Sequence edits in a minibinder against a Chlamydomonadales ubiquitin-like domain-containing protein

Target, a ubiquitin-like domain-containing protein from Chlamydomonadales: MDEGESINVRFRHAAGDLGPFAFSEASSVQVLKDKVFAEWPKDGLWSKEPPSQPADVRLIISGKFLDSAKQLKEYKRDMGEVKPDTVVTMLVHIRPQPAPTKQQGTQTPQKQEQKGCGCIIC

Starting binder: SSNSKKKDDEDVEEFVQFILQLPKKMKHSDKKLRKYQMDVLKETVNQLGDAVEEFFEEIMKKAKDVDELVELLEENKDELRELIREFYKSQ

The two are predicted to dock like this:
Amino acid sequence: MDEGESINVRFRHAAGDLGPFAFSEASSVQVLKDKVFAEWPKDGLWSKEPPSQPADVRLIISGKFLDSAKQLKEYKRDMGEVKPDTVVTMLVHIRPQPAPTKQQGTQTPQKQEQKGCGCIIC
Amino acid sequence: SSNSKKKDDEDVEEFVQFILQLPKKMKHSDKKLRKYQMDVLKETVNQLGDAVEEFFEEIMKKAKDVDELVELLEENKDELRELIREFYKSQ
């Protein structure tokens, strides 16, 4: 009897390793990014370039950045043979912060008639 | 799925920056941390295909220290970028 199981993942960054942590193979990559963000150490080299939000966490396996909406099991070909004892290593890149967005200069607001919106709901 | 060309260009540039910035950090790291960071860099390069790996090995043969590694990578970053772009096209 085979059962879907968790995958142990270690996250490797220039400051060191995080984990391993266990994830269901059905977990989205977003869940992994949320975990890395939540567990990010606040001291030492880790504090020099921390992520500001989970989306800043970029995960890499086999030279590809993982898509947040996809499930871990969609990347099993990139993990090699995964047994219950296997720890999969992913590289972590923290997206550089862009310069702060300058606020728009103030102009006299033009108030036209109120207009409806969202007639097309997806 | 849409706008994948723009995302690929961003990913390529992020890899270029990761590879360029790590040796710069090594300049300010102690010996143990520098060795760990070199291992991370090699691991990253190995994931980007044979052409990028060969490029990096040629740089490593020429570089005598971390300062020269930084200089050679900066001098050749356009080639690095193109090799990573070609890796993404082959995926």

All structures and the effects of all edits were inferred from computational predictions rather than measured.

(1) V45->S was examined, and it improved predicted binding. This position in binder helix 2 made no stable contact with the target as either valine or the smaller, polar serine, so the contacts did not explain the gain. The variant became the parent sequence.

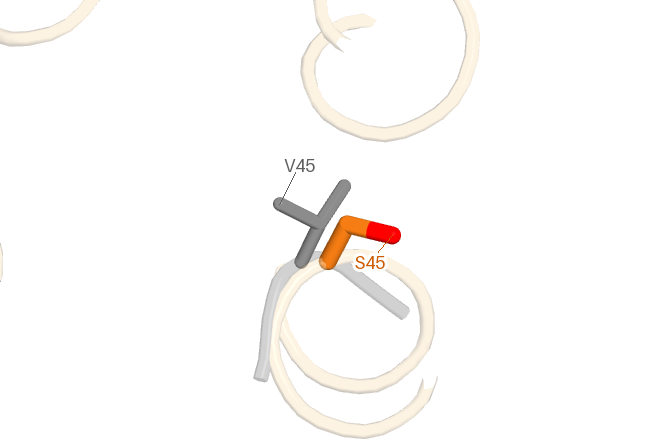
V45->S, with the old side chain in gray and the new one in orange; target residues, blue in close-ups, are too distant to appear here. Only one of the repeated predictions is pictured each time, with dashes for its possible hydrogen bonds; the text counts only contacts that most of the models share.

(2) Q37->R and V40->I were assessed together, and the prediction was little change in binding. Both helix 2 positions kept their roles: arginine, like glutamine, touched target A14 and hydrogen-bonded to its backbone, while isoleucine, one carbon larger than valine, still lay against target R12. Neither edit was retained.

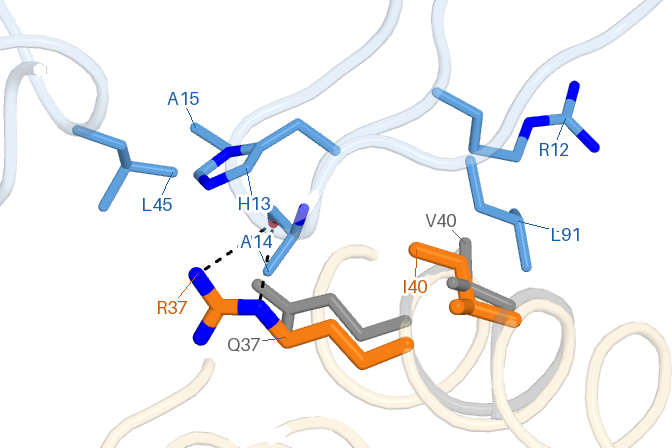
Q37->R and V40->I near target R12, H13, A14, A15, L45 and L91.

(3) For F15->M with Q37->R, the model indicated greatly improved binding. In helix 1, methionine kept the phenylalanine's contacts with target I60 and F65 but gave up target G63, which binder L48 now touched. A flexible, nonpolar chain may fit this hydrophobic patch better than a rigid ring. Binder R37 preserved the hydrogen bond to the target A14 backbone but no longer nestled against that residue. Neither edit was tested alone, so the gain belonged to the pair, and both entered the parent sequence.

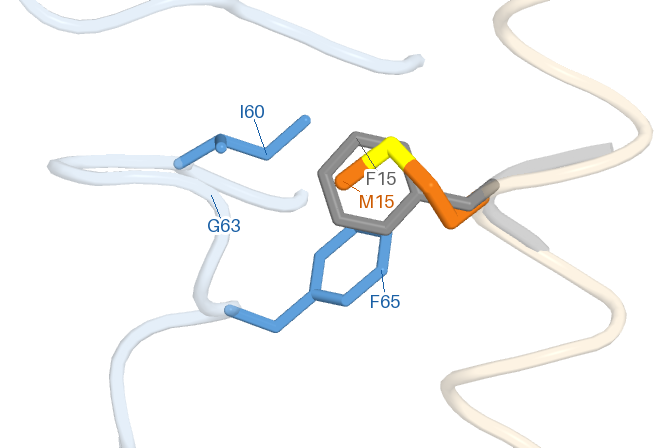
F15->M beside target I60, G63 and F65.

(4) After F18->Y and E74->K, the complex was predicted to form about as readily as before. The tyrosine in helix 1 stayed against target I60 and H93 but lost the phenylalanine's contact with target L91. Position 74, in helix 4, had no lasting target contact with either charge. The parent sequence was kept.

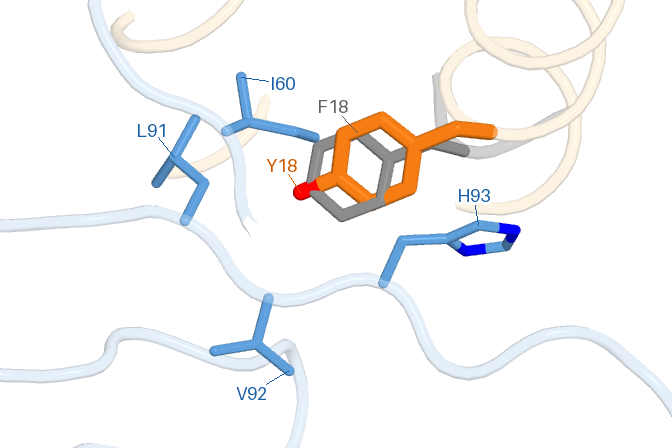
F18->Y beside target I60, L91, V92 and H93.

(5) Carrying R37->H and L48->Y, the binder was predicted to bind far worse than the parent sequence. The shorter histidine touched target A14 without arginine's backbone hydrogen bond. The tyrosine kept leucine's contact with target G63 and added a hydrogen bond to its backbone, but binder F18 and L22 separated from target L91 and A14, respectively. Either the missing bond or the added bulk could have been responsible, and both edits were discarded.

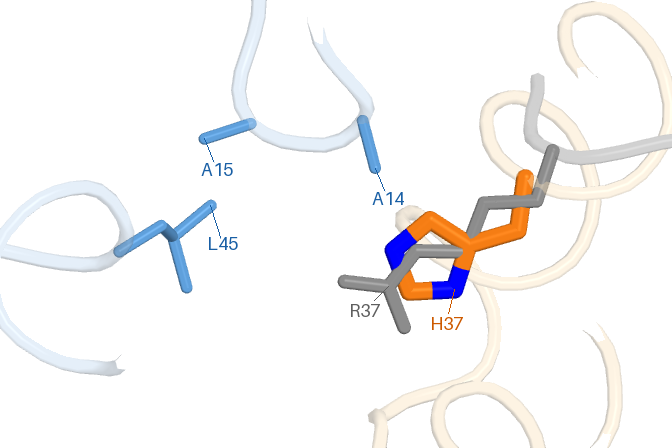
R37->H near target A14, A15 and L45.

(6) With F18->Y alone, predicted affinity remained near that of the parent sequence. The ring again kept target I60 and H93 and lost L91, suggesting that this site tolerated an added hydroxyl without benefiting from it. The edit was not adopted.

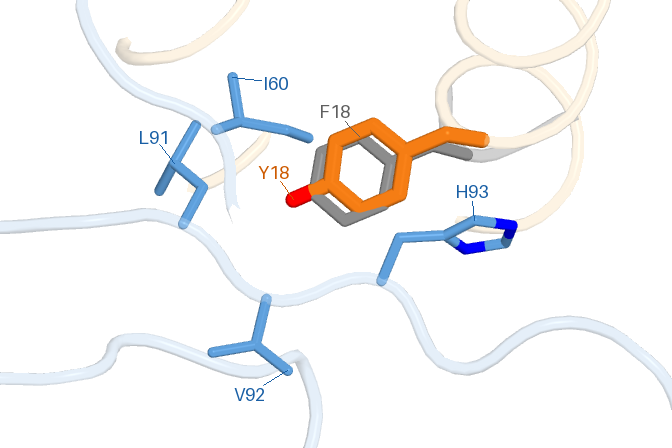
The single edit F18->Y with target I60, L91, V92 and H93.

(7) S4->H was examined, and it left predicted binding essentially unchanged. Neither serine nor histidine at this position, near the start of helix 1, engaged the target consistently. Serine was retained.

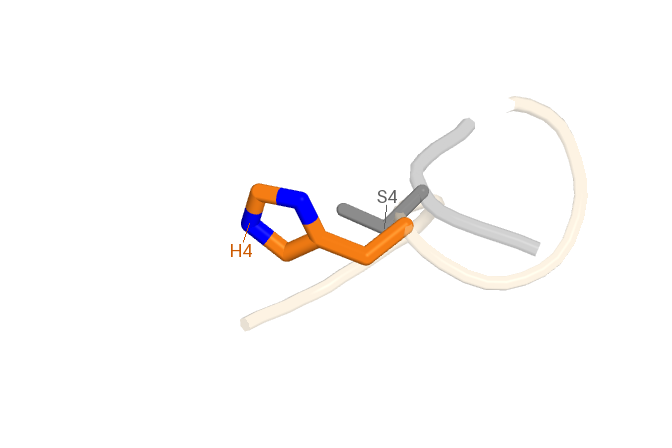
S4->H, with no target residue near enough to be shown.

(8) M15->V and Y36->D were assessed together, and the prediction was sharply reduced binding. The binder could not be placed reliably on the target, leaving its new contacts unknown. In the parent sequence, M15 reached target I60 and F65. Binder Y36, in helix 2, lay over target A14 and G16 and hydrogen-bonded to target D17 and the backbones of H13 and G16. Valine might have fallen short of its patch, and aspartate might have repelled target D17, but the effects could not be separated. Both edits were dropped.

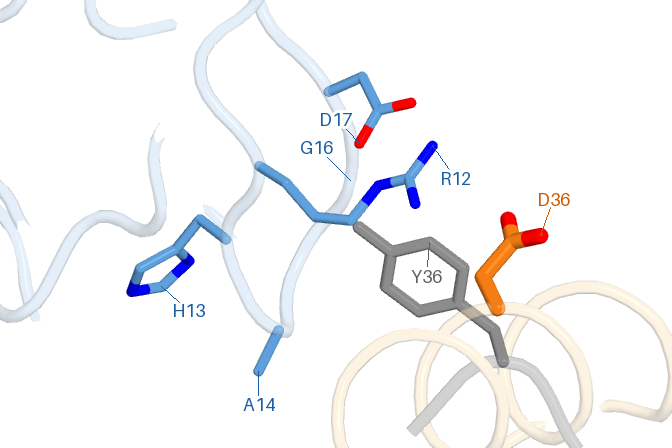
Y36->D near target R12, H13, A14, G16 and D17.

(9) For L33->F, the model indicated severely impaired binding. This helix 2 residue contacted target L45 before and after the edit, while binder E14 lost its close packing against target R95. The ring may have fitted less well than leucine, although these modest contact changes did not account for so large a loss. Leucine was kept.

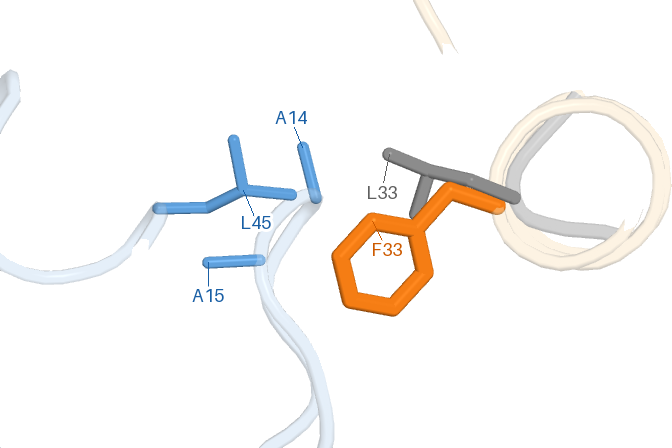
L33->F beside target A14, A15 and L45.

(10) After M15->S, the complex was predicted to form far less readily, and no reliable bound arrangement emerged. Short, polar serine probably could not replace methionine against the hydrophobic target residues I60 and F65. This single edit showed that the prediction was sensitive to position 15 itself, and it was rejected.

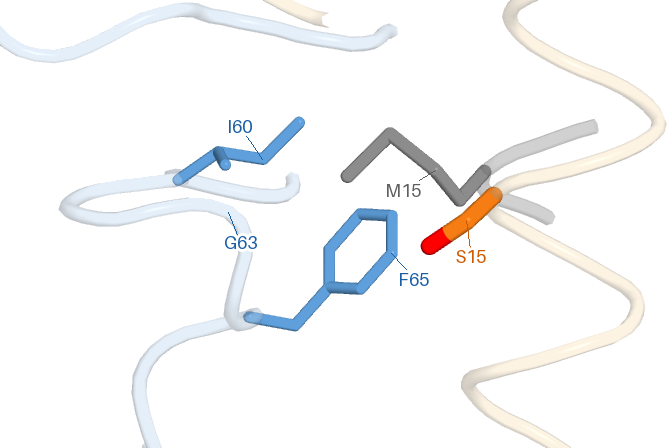
M15->S near target I60, G63 and F65.

(11) Carrying V40->Y and Q47->W in helix 2, the binder was expected to bind much more weakly than the parent sequence. Where valine had touched only target R12, tyrosine also reached H13, A14 and L91 and hydrogen-bonded to the V92 backbone. Glutamine had touched target S62 and hydrogen-bonded to the G63 backbone; tryptophan lost that bond and spread across target I60 through G63 and L91. Binder E14, F18 and L22 each lost a contact, suggesting that the large rings made room for themselves at the expense of helix 1. Neither was kept.

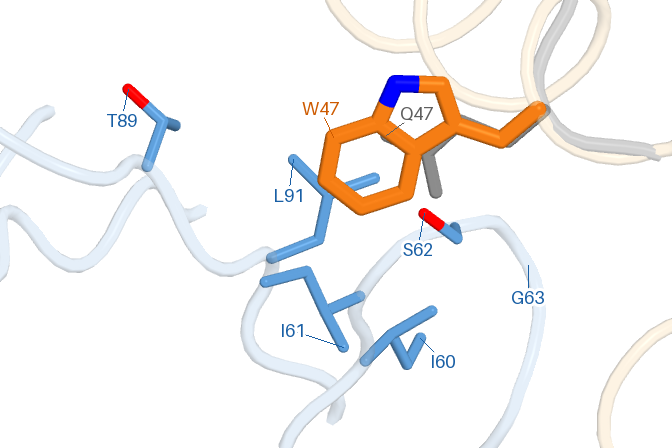
Q47->W among target I60, I61, S62, G63, T89 and L91.

(12) With E14->A and E43->L, predicted affinity was roughly preserved. Alanine in helix 1 still touched target F65 but gave up salt bridges to target R58 and R95. Leucine in helix 2 lost the salt bridge to target R12 and only grazed R12 and L91, while binder Y88 settled against target G63. The bridges may have contributed little overall, as is common where water competes for charged groups. The parent sequence was unchanged.

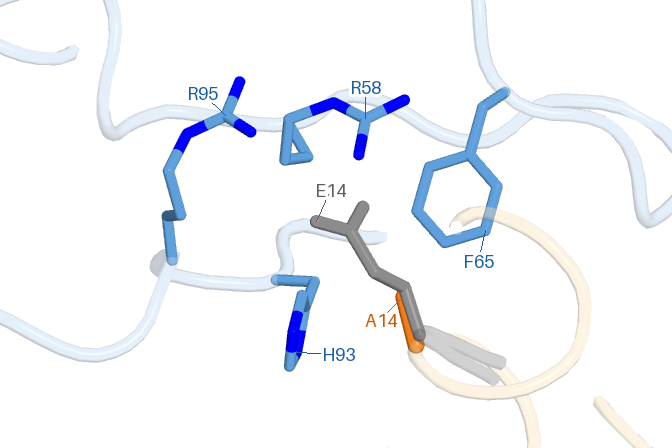
E14->A near target R58, F65, H93 and R95.

(13) L33->Y was examined, and it greatly impaired predicted binding. Tyrosine kept the contact with target L45 and added target K48. Although some contacts formed elsewhere, binder F18 and L22 parted from target L91 and A14, and binder Y36 lost its hydrogen bond to the target H13 backbone. The larger side chain appeared to have shifted the binder, and the edit was discarded.

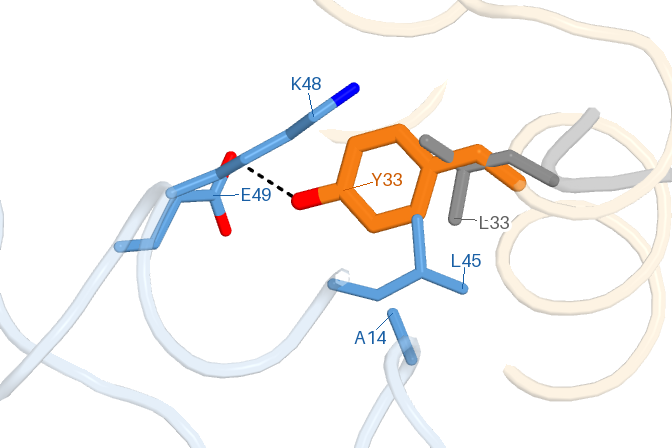
L33->Y near target A14, L45, K48 and E49, with the previous binder superimposed on the new pose.

(14) L33->V was assessed, and the prediction was reduced binding, though less severely than with either aromatic residue. The shorter valine still touched target L45; binder E14 and R37 gained contacts, and binder F87 lost target G63. Since both smaller and larger replacements fared worse, the site probably favored leucine's particular shape, and leucine stayed.

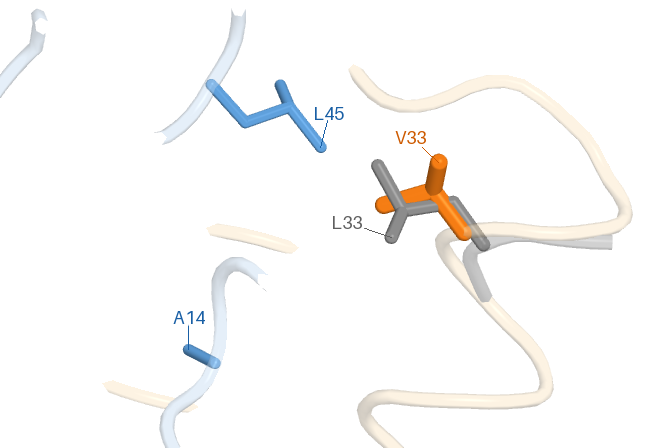
L33->V beside target A14 and L45.

(15) For F18->L with F87->W, the model indicated much weaker binding. Leucine retained target H93 but no longer reached I60 or L91, and binder E14 lost packing against target R95. In helix 4, tryptophan touched target G63 as phenylalanine had. Reduced hydrophobic coverage at position 18 was a plausible cause, but a cost from the larger ring at 87 could not be excluded. Both edits were rejected.

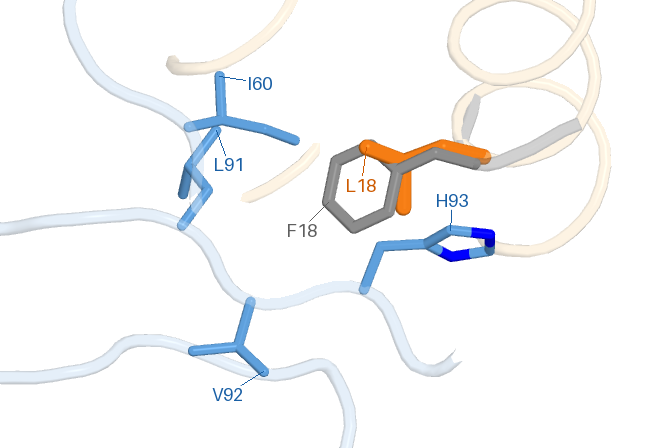
F18->L near target I60, L91, V92 and H93.

(16) After V40->W and L48->T, the complex was expected to form much less readily. Tryptophan extended valine's contact with target R12 to H13, A14 and L91, while the smaller, polar threonine remained against target G63. As in variant 11, a large ring at position 40 accompanied broader contact and a poorer result, though neither variant isolated it. The parent sequence was kept.

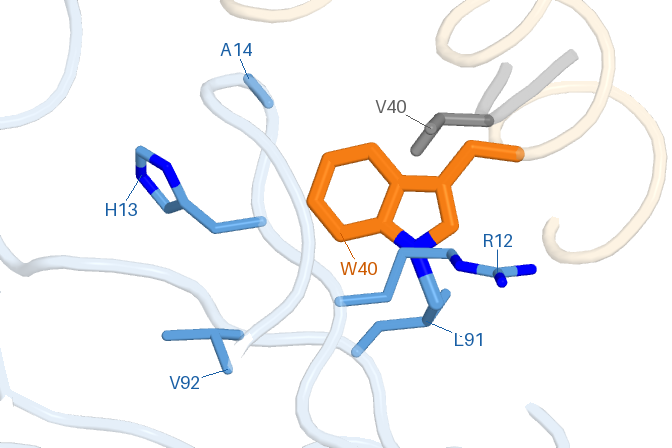
V40->W among target R12, H13, A14, L91 and V92.

(17) Carrying Y88->S, the binder was predicted to bind much like the parent sequence. The helix 4 tyrosine had hydrogen-bonded to the target G63 backbone, whereas serine made no persistent target contact, so that bond appeared dispensable. The edit was not carried forward.

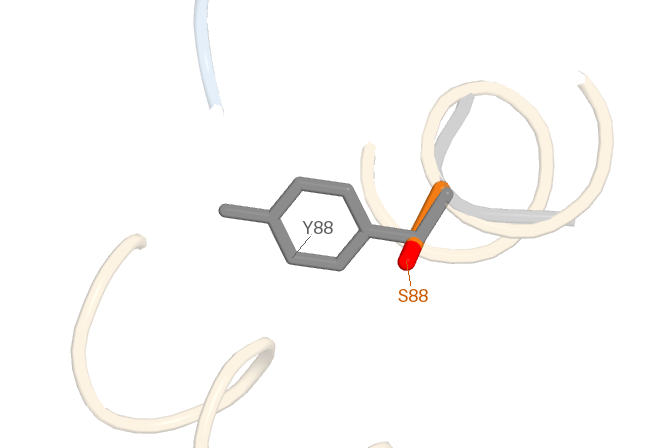
Y88->S, with the previous binder superimposed on the new pose and no target residue near enough to be shown.

The best design was variant 3, which carried F15->M, Q37->R and V45->S. Its interface was modelled with confidence, and its predicted binding was far better than that of the starting binder.

Final binder: SSNSKKKDDEDVEEMVQFILQLPKKMKHSDKKLRKYRMDVLKETSNQLGDAVEEFFEEIMKKAKDVDELVELLEENKDELRELIREFYKSQ

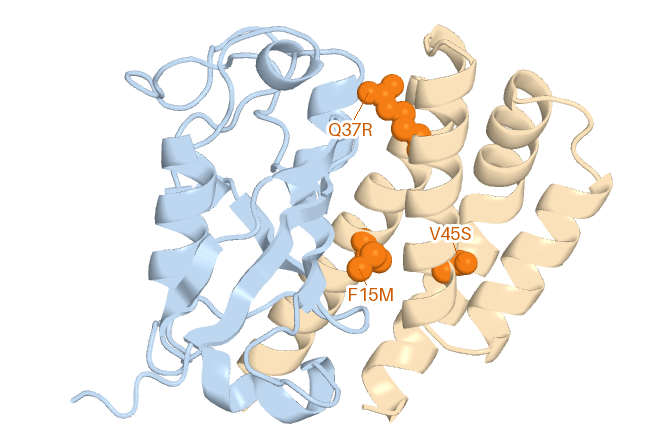
The final complex, with the target in pale blue, the binder in pale orange and the side chains changed by F15->M, Q37->R and V45->S as orange spheres.

Overall, the predictions favored a binder whose first helix covered the target strand residues I60, F65, L91 and H93, using a long, nonpolar methionine at position 15 and an aromatic ring, phenylalanine or tyrosine, at 18. In helix 2, they favored leucine at 33 against target L45. The best design also had Y36, R37 and Q47 hydrogen-bonding to the target backbone and a compact aliphatic residue at 40 against target R12, although these positions were only tested in paired edits. Serine was preferred to valine at binder position 45 for reasons the contacts did not reveal, while the salt bridges of binder E14 and E43 and the hydrogen bond of binder Y88 appeared optional. The predictions argued against a short, polar residue at 15 and against aromatic residues or valine at 33. Less certainly, they also disfavored large rings at 40, removal of the ring at 18, and replacements that sacrificed the hydrogen bonds at 36, 37 or 47.